# Mutating a minibinder against a DUF4279 domain-containing protein

The target is a DUF4279 domain-containing protein from Paenibacillus.

Target sequence: MNLKGNCTISFIDSSLTMDEIHNILKITPTKIITKGQVISEAINKNADSNKWMYKEVLNEGEEPSEVITRLLNQLQKENIQRITQTCNDAVIGLYLNSEYGQMGFELSTENITILSELKIRLEVHILSLGKVD

Starting minibinder: SRDRRRFYRRLRRALRKAREAGDKELAQDLIDFANDLFEDGLDPDEADELLDKAIAKLPKVLRRRRRRRRRR

Folding the sequences together gives this model.
Amino acid sequence: MNLKGNCTISFIDSSLTMDEIHNILKITPTKIITKGQVISEAINKNADSNKWMYKEVLNEGEEPSEVITRLLNQLQKENIQRITQTCNDAVIGLYLNSEYGQMGFELSTENITILSELKIRLEVHILSLGKVD
Amino acid sequence: SRDRRRFYRRLRRALRKAREAGDKELAQDLIDFANDLFEDGLDPDEADELLDKAIAKLPKVLRRRRRRRRRR
Repeated sequence: MNLKGNCTISFIDSSLTMDEIHNILKITPTKIITKGQVISEAINKNADSNKWMYKEVLNEGEEPSEVITRLLNQLQKENIQRITQTCNDAVIGLYLNSEYGQMGFELSTENITILSELKIRLEVHILSLGKVD
Repeated sequence: SRDRRRFYRRLRRALRKAREAGDKELAQDLIDFANDLFEDGLDPDEADELLDKAIAKLPKVLRRRRRRRRRR
């Protein structure tokens, strides 16, 4: 199955400043959201939390378990653990899309073990166009 | 549930129309739009409201069906 999408890690309401997170991870975030920041004027939505976010796109032929592993290796497990201990929430968002109505993917036992040890939630967002082969 | 189902139904419809028209860029823009909304913390109701505004500004291929009513 050829899935498309991305994998995002978010550290939510950390007691660390964004500079402190940068000093630990040594990587530039893809997006920062500051509590109170305007998300959409059209619906009067302001951010409820501070978020530090980093995103990786699924490469051609890459499986969801592989992009999760790649993301975790880039940020390094030990550094992630230091940050998650300061957060109200830490989450990996797996955003998958496919032209087909039936989709499947696996999470490796290593992924499951590491996420549990780090206390990172996994959110999966699936968008299927419903095409049938 | 109710509002989540409506949002995804409408988003999928727009995506299918973009794909049927061969407009891969528009299809990808719609996917990115939806993902960004949920990354930013919107719930399905908020996303659905924004989808209305986004669809109204999309290429005529997505809006053309609304004016061809002539038949049925």

All structures here, and all verdicts on whether a mutation strengthens, weakens or preserves binding, are computed rather than measured.

## L15F and E49D

In the starting design, the first baseline, binder Leu15 touches target Leu127 and Leu129, and binder Glu49 touches target Ile43. What do L15F and E49D do?

Predicted binding is weaker, so the baseline stands. The candidate cannot be placed reliably on the target, leaving no contacts to explain why.

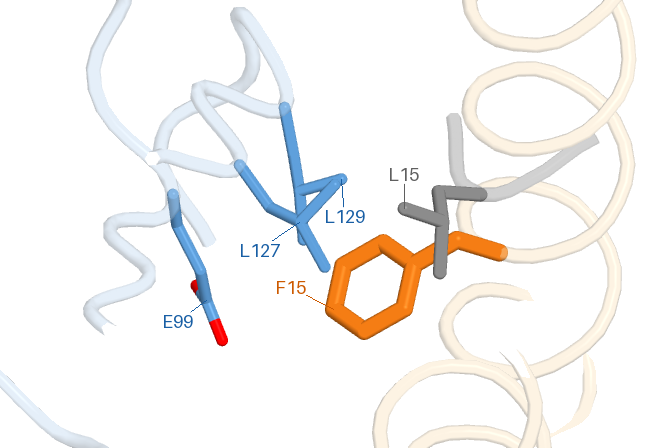
L15F near target Glu99, Leu127 and Leu129, with the old side chain gray, the new one orange and target residues blue. Each close-up shows one of several predicted models, with close polar atoms joined by dashes; the description keeps to bonds found in a majority of the models.

## E46F and K53I

Binder Glu46 lies against target Ile43 and forms a salt bridge with target Lys45, while binder Lys53 meets target Ala42. How do the hydrophobic replacements E46F and K53I fare?

They are expected to hurt and are dropped. No trustworthy model of the complex emerges, but phenylalanine cannot form a salt bridge, which may contribute.

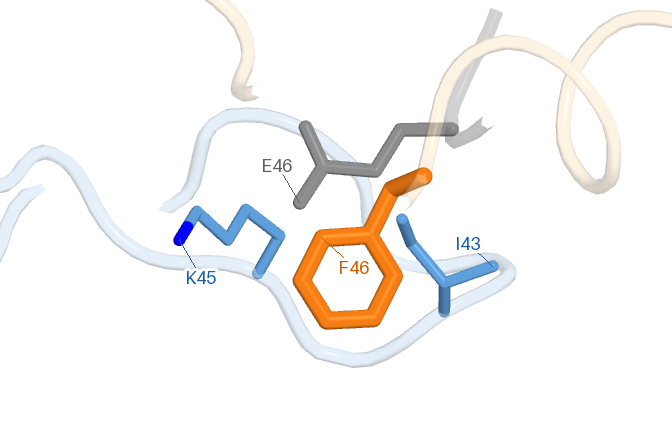
E46F beside target Ile43 and Lys45.

## F38L and E39D

Binder Phe38 rests on target His125. Binder Glu39 hydrogen-bonds to the target's Thr8 and, through backbone, Lys51, touches its Met53 and Tyr95, and pairs with its Lys55. What follows from shrinking both with F38L and E39D?

The pair is predicted to be tolerated, and the baseline stays. Binder Leu38 touches target Tyr95 and His125, and binder Ile31 gains target Leu127. Binder Asp39 loses the target's Met53 and Lys55 but adds a hydrogen bond to its Tyr95, so gains may offset losses.

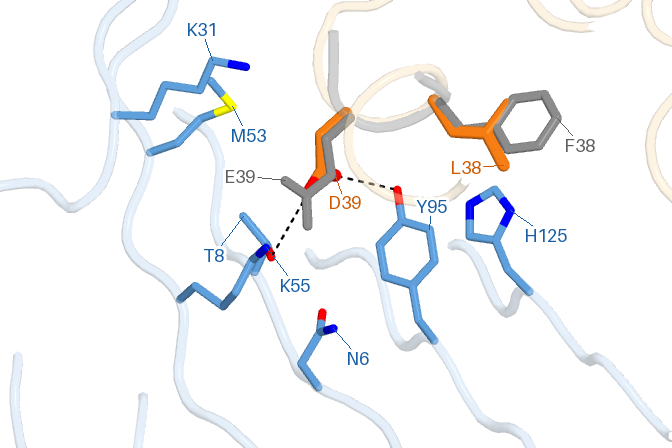
E39D and F38L among target Asn6, Thr8, Lys31, Met53, Lys55, Tyr95 and His125.

## D40Y and D43S

Binder Asp40 pairs with target Lys31 and touches target Ile33 and Ile39; binder Asp43 has no lasting target partner. What is the effect of D40Y with D43S?

It is predicted to be neutral, and neither is kept. Binder Tyr40 touches the same residues, perhaps replacing the salt bridge with nonpolar contact. Target Lys31 pairs instead with binder Glu39 and Asp36, the latter leaving target Lys55.

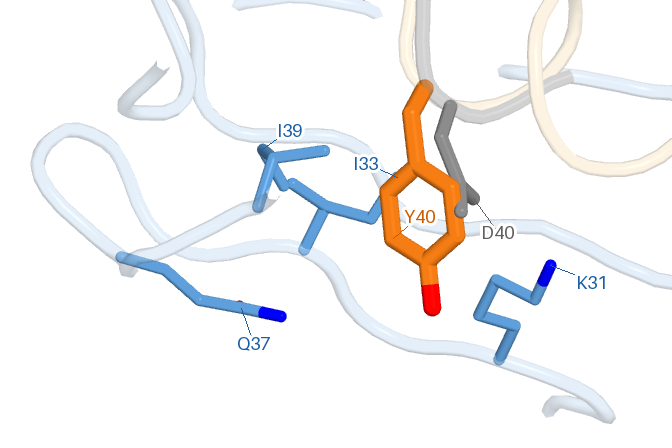
D40Y with target Lys31, Ile33, Gln37 and Ile39.

## G41Q and L50Y

Gly41, in the binder's loop, grazes target Lys45 and Lys51, and binder Leu50 sits against target Ile43. What happens when G41Q and L50Y add bulk?

This candidate is predicted to weaken binding and is set aside. Its placement is too uncertain to reveal a cause, although the loop may need glycine's flexibility.

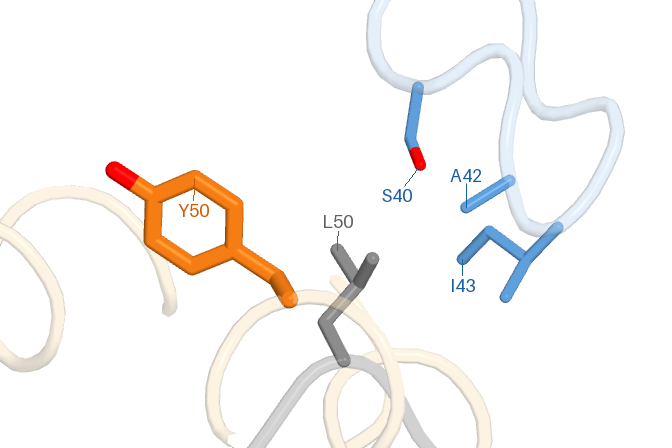
L50Y near target Ser40, Ala42 and Ile43.

## R19S and N35Q

Binder Arg19 forms a salt bridge with target Glu99, and binder Asn35 contacts target Tyr95. How does a candidate with R19S and N35Q compare?

Predicted binding is stronger, and it becomes the baseline. Binder Gln35 keeps target Tyr95 and hydrogen-bonds to target Asn6, while binder Ser19 only brushes target Leu129. Binder Asp36 and Glu39 switch from target Lys55 to Lys31, Glu39 releases target Thr8, and binder Tyr8 gains target Leu127. Glutamine's longer reach is a plausible cause, but neither mutation is tested alone.

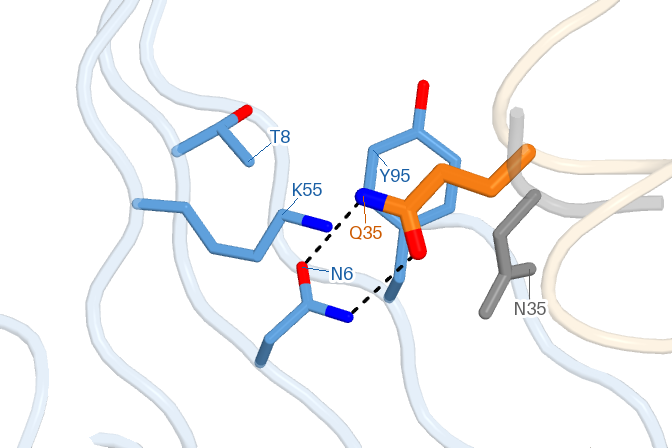
N35Q with target Asn6, Thr8, Lys55 and Tyr95.

## R12F, G41L and K53G

Binder Arg12 lies along target Ser128 and Leu129, binder Gly41 skims target Lys45 and Lys51, and binder Lys53 touches target Ala42. What comes of R12F, G41L and K53G?

Together they are predicted to be damaging and are discarded. Binder Leu41 reaches target Ile39 and Lys45, but binder Phe12 keeps only target Leu129, and Gly53 loses its contact. Glycine may also destabilize the binder's third helix.

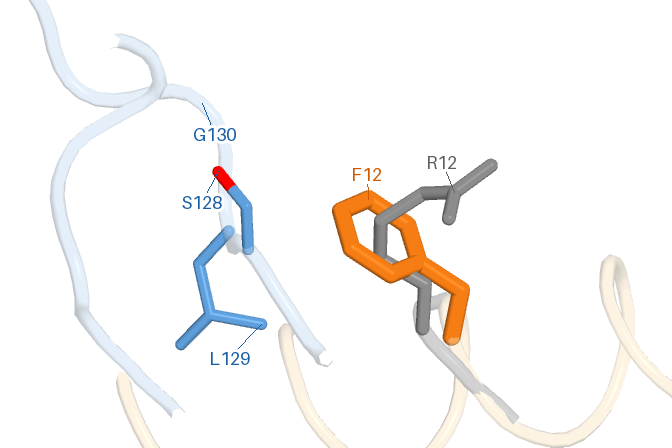
R12F beside target Ser128, Leu129 and Gly130.

## E39D and E46D

Binder Glu39 now pairs with target Lys31 and contacts target Lys51 and Met53; binder Glu46 still engages target Ile43 and Lys45. Does shortening both acids, with E39D and E46D, matter?

The change is expected to hurt, so both glutamates stay. Binder Asp46 keeps its contacts and binder Leu42 gains target Ile39. Binder Asp39 hydrogen-bonds to target Tyr95 but loses target Lys31. That bridge was absent from the baseline in which E39D and F38L were tolerated, which may explain the difference.

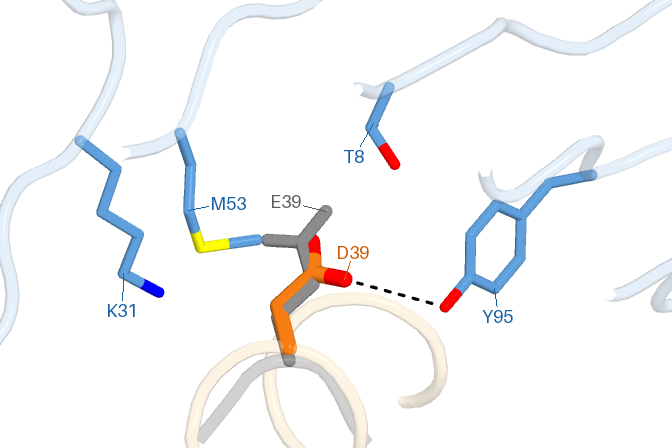
E39D among target Thr8, Lys31, Met53 and Tyr95.

## E39I and D40S

Binder Glu39 and Asp40 both pair with target Lys31, and Asp40 also touches target Ile33 and Ile39. What if E39I and D40S remove their charges?

Predicted binding is weaker, and the baseline is unchanged. Binder Ile39 retains target Lys51 and Met53, while binder Ser40 holds only target Ile39. Losing both salt bridges is the likely cost.

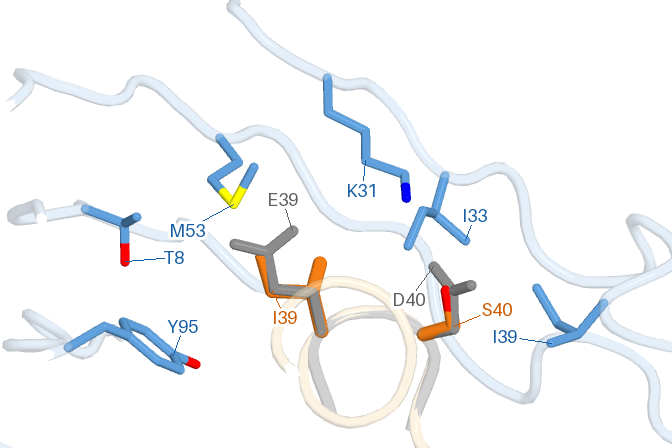
E39I and D40S with target Thr8, Lys31, Ile33, Ile39, Met53 and Tyr95.

## D40Y and L42F

Binder Asp40 contacts target Lys31, Ile33 and Ile39, whereas binder Leu42 now touches just target Lys45. How do the aromatic replacements D40Y and L42F perform?

They are predicted to be advantageous and enter the baseline. Binder Tyr40 keeps those neighbors, and binder Phe42 spreads across target Ile39, Ser40, Ile43 and Lys45. Since D40Y was neutral alongside D43S in an earlier baseline, phenylalanine covering this partly hydrophobic target loop may be the difference, though the rings could act together.

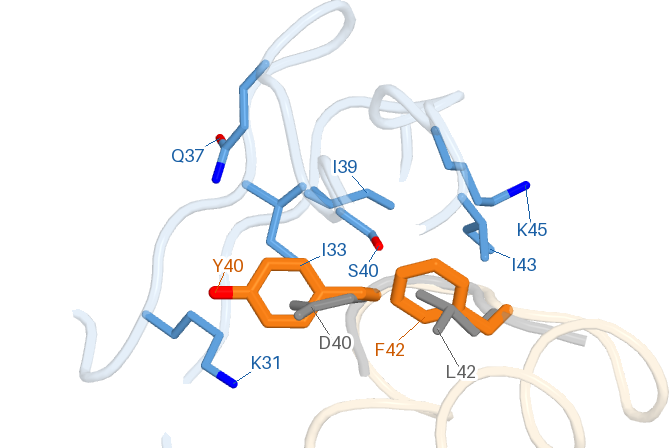
D40Y and L42F with target Lys31, Ile33, Gln37, Ile39, Ser40, Ile43 and Lys45.

## L15A and K17E

Binder Leu15 touches target Leu127 and Leu129, and binder Lys17 makes no consistent target contact. Where do L15A and K17E lead?

The pair is predicted to strengthen binding and is carried forward. The binder's Ala15, Tyr8 and Leu11 all lose target Leu127, though Ala15 keeps target Leu129, and binder Lys24 gains a salt bridge to target Glu99. A smaller side chain may let the helices settle differently, but the contacts explain this only partly.

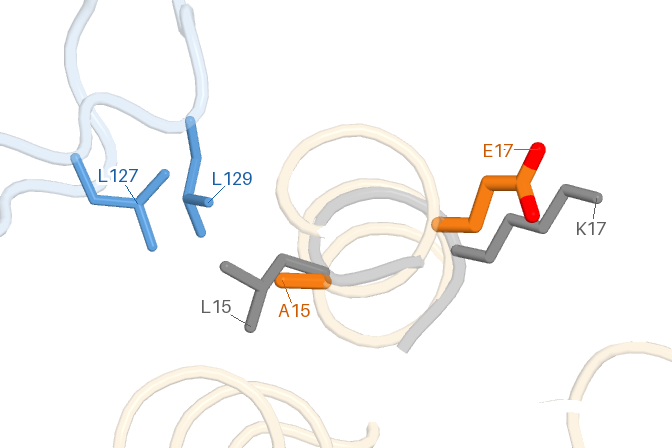
L15A and K17E with target Leu127 and Leu129.

## A14L, E20D and E46D

Binder Ala14 and Glu20 lack stable target contacts, while binder Glu46 touches target Ile43 and pairs with target Lys45. What do A14L, E20D and E46D bring?

This combination is expected to help and becomes the baseline. Binder Asp46 preserves its contacts, and Leu14 and Asp20 add none. Binder Arg16 now meets target Lys131, which also comes close to the like-charged binder Lys24. The benefit may be indirect, through the first helix, and cannot be assigned to one mutation.

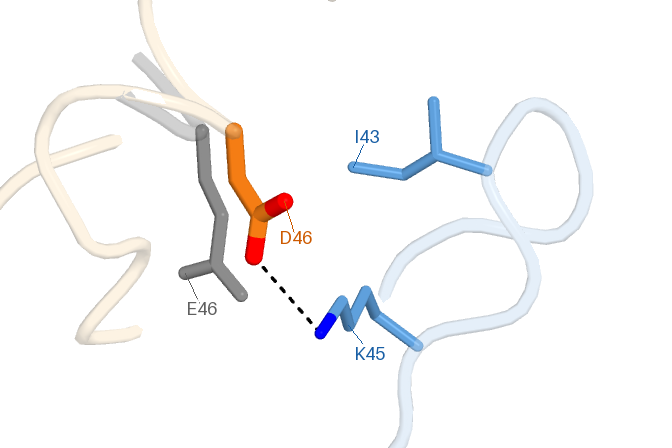
E46D beside target Ile43 and Lys45.

## E49Y and L50V

Binder Glu49 and Leu50 both lean on target Ile43. How does the interface respond to E49Y and L50V?

The mutations are predicted to be deleterious and are not kept. Both new residues touch target Ile43, and binder Tyr49 gains target Ala42 as binder Lys53 loses it. That exchange, or valine's poorer fit to a helix, may be responsible.

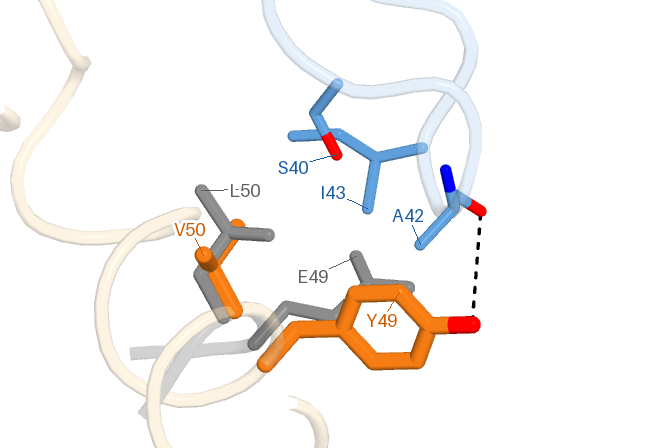
E49Y and L50V near target Ser40, Ala42 and Ile43.

## R12F and F42M

Binder Arg12 contacts target Ser128 and Leu129, and binder Phe42 covers target Ile39, Ser40, Ile43 and Lys45. What results from R12F with F42M?

Predicted binding is far weaker, so the baseline holds. Binder Phe12 keeps both partners, and the binder's Ser19 and Phe38 gain target Lys131 and Tyr95, respectively, but binder Met42 loses target Ser40. Flexible methionine may cover the loop less well than a ring, although R12F, also present in an earlier damaging candidate, could share the blame.

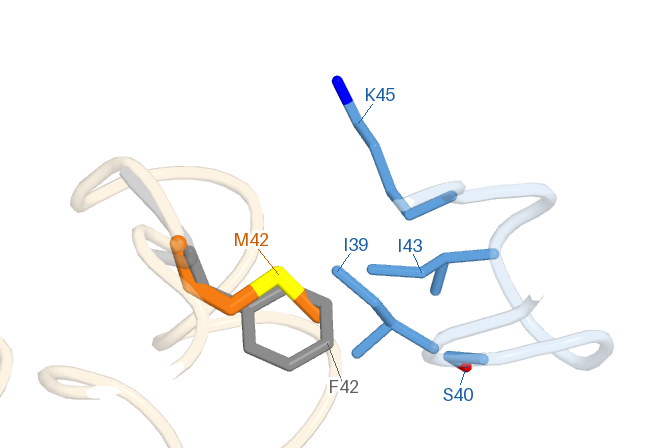
F42M with target Ile39, Ser40, Ile43 and Lys45.

## R12W and K53L

With binder Arg12 against target Ser128 and Leu129, and binder Lys53 against target Ala42, what do R12W and K53L change?

They are predicted to weaken binding and are dropped. Binder Trp12 keeps target Leu129 and hydrogen-bonds to the backbone of target Ser128, and binder Ser19 bonds to target Lys131. However, binder Leu53 hardly reaches target Ala42 or Ile43, and binder Ala15 loses target Leu129, which may outweigh those gains.

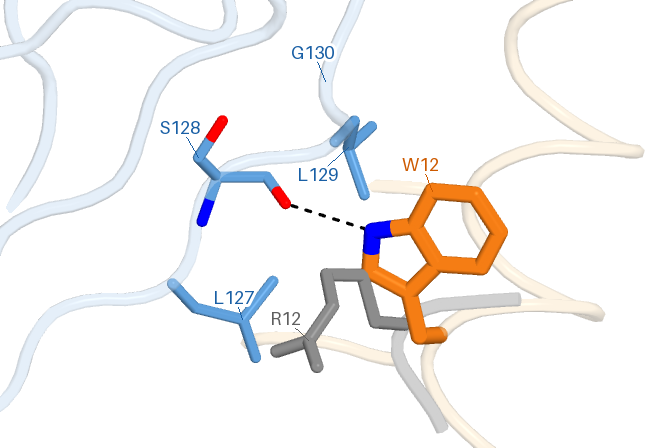
R12W beside target Leu127, Ser128, Leu129 and Gly130.

## R12W and K24R

Binder Arg12 has the same partners, and binder Lys24 pairs with target Glu99 near target Lys131. How does R12W fare with K24R?

The pair is predicted to be neutral, leaving the baseline in place. Binder Trp12 repeats its contacts, and binder Ser19 hydrogen-bonds to target Glu99 and Lys131. Binder Arg24 keeps the salt bridge but approaches the like-charged target Lys4. This suggests that K53L hurt the previous candidate, unless K24R compensates here.

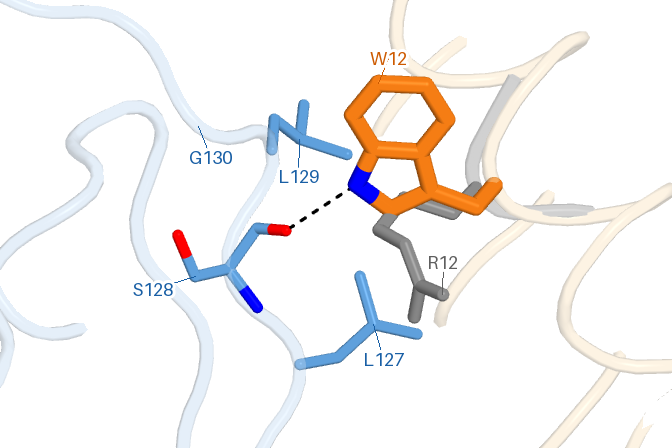
R12W with target Leu127, Ser128, Leu129 and Gly130.

## The resulting design

The best design carries A14L, L15A, K17E, R19S, E20D, N35Q, D40Y, L42F and E46D, and its predicted binding is far stronger than the starting design's.

Final sequence: SRDRRRFYRRLRRLAREASDAGDKELAQDLIDFAQDLFEYGFDPDDADELLDKAIAKLPKVLRRRRRRRRRR

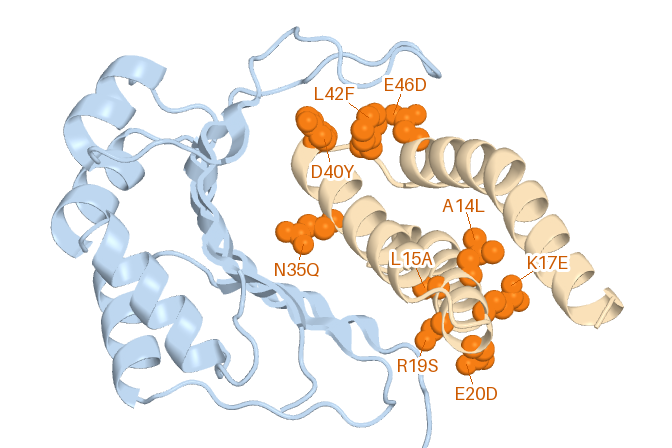
The whole final complex, with the target pale blue, the binder pale orange and side chains that differ from the start as orange spheres.

## What this target wants from a binder

The predictions favor aromatic residues at binder positions 40 and 42, covering target Ile33, Ile39 and Ile43. They favor acids at binder positions 36 and 39 facing target Lys31, with glutamate's length at 39, and either acid at 46 facing target Lys45. Along the target's strands, binder Gln35 supplies a hydrogen bond while binder Ile31 and Phe38 supply nonpolar contact. A small residue at binder position 15 suits target Leu129, and a positive one at 24 suits target Glu99.

The predictions disfavor removing both acids at binder positions 39 and 40, enlarging Gly41, replacing Leu50 or Lys53, placing phenylalanine at 12, 15 or 46, and placing methionine at 42. Each of these warnings rests on mutations made in combination.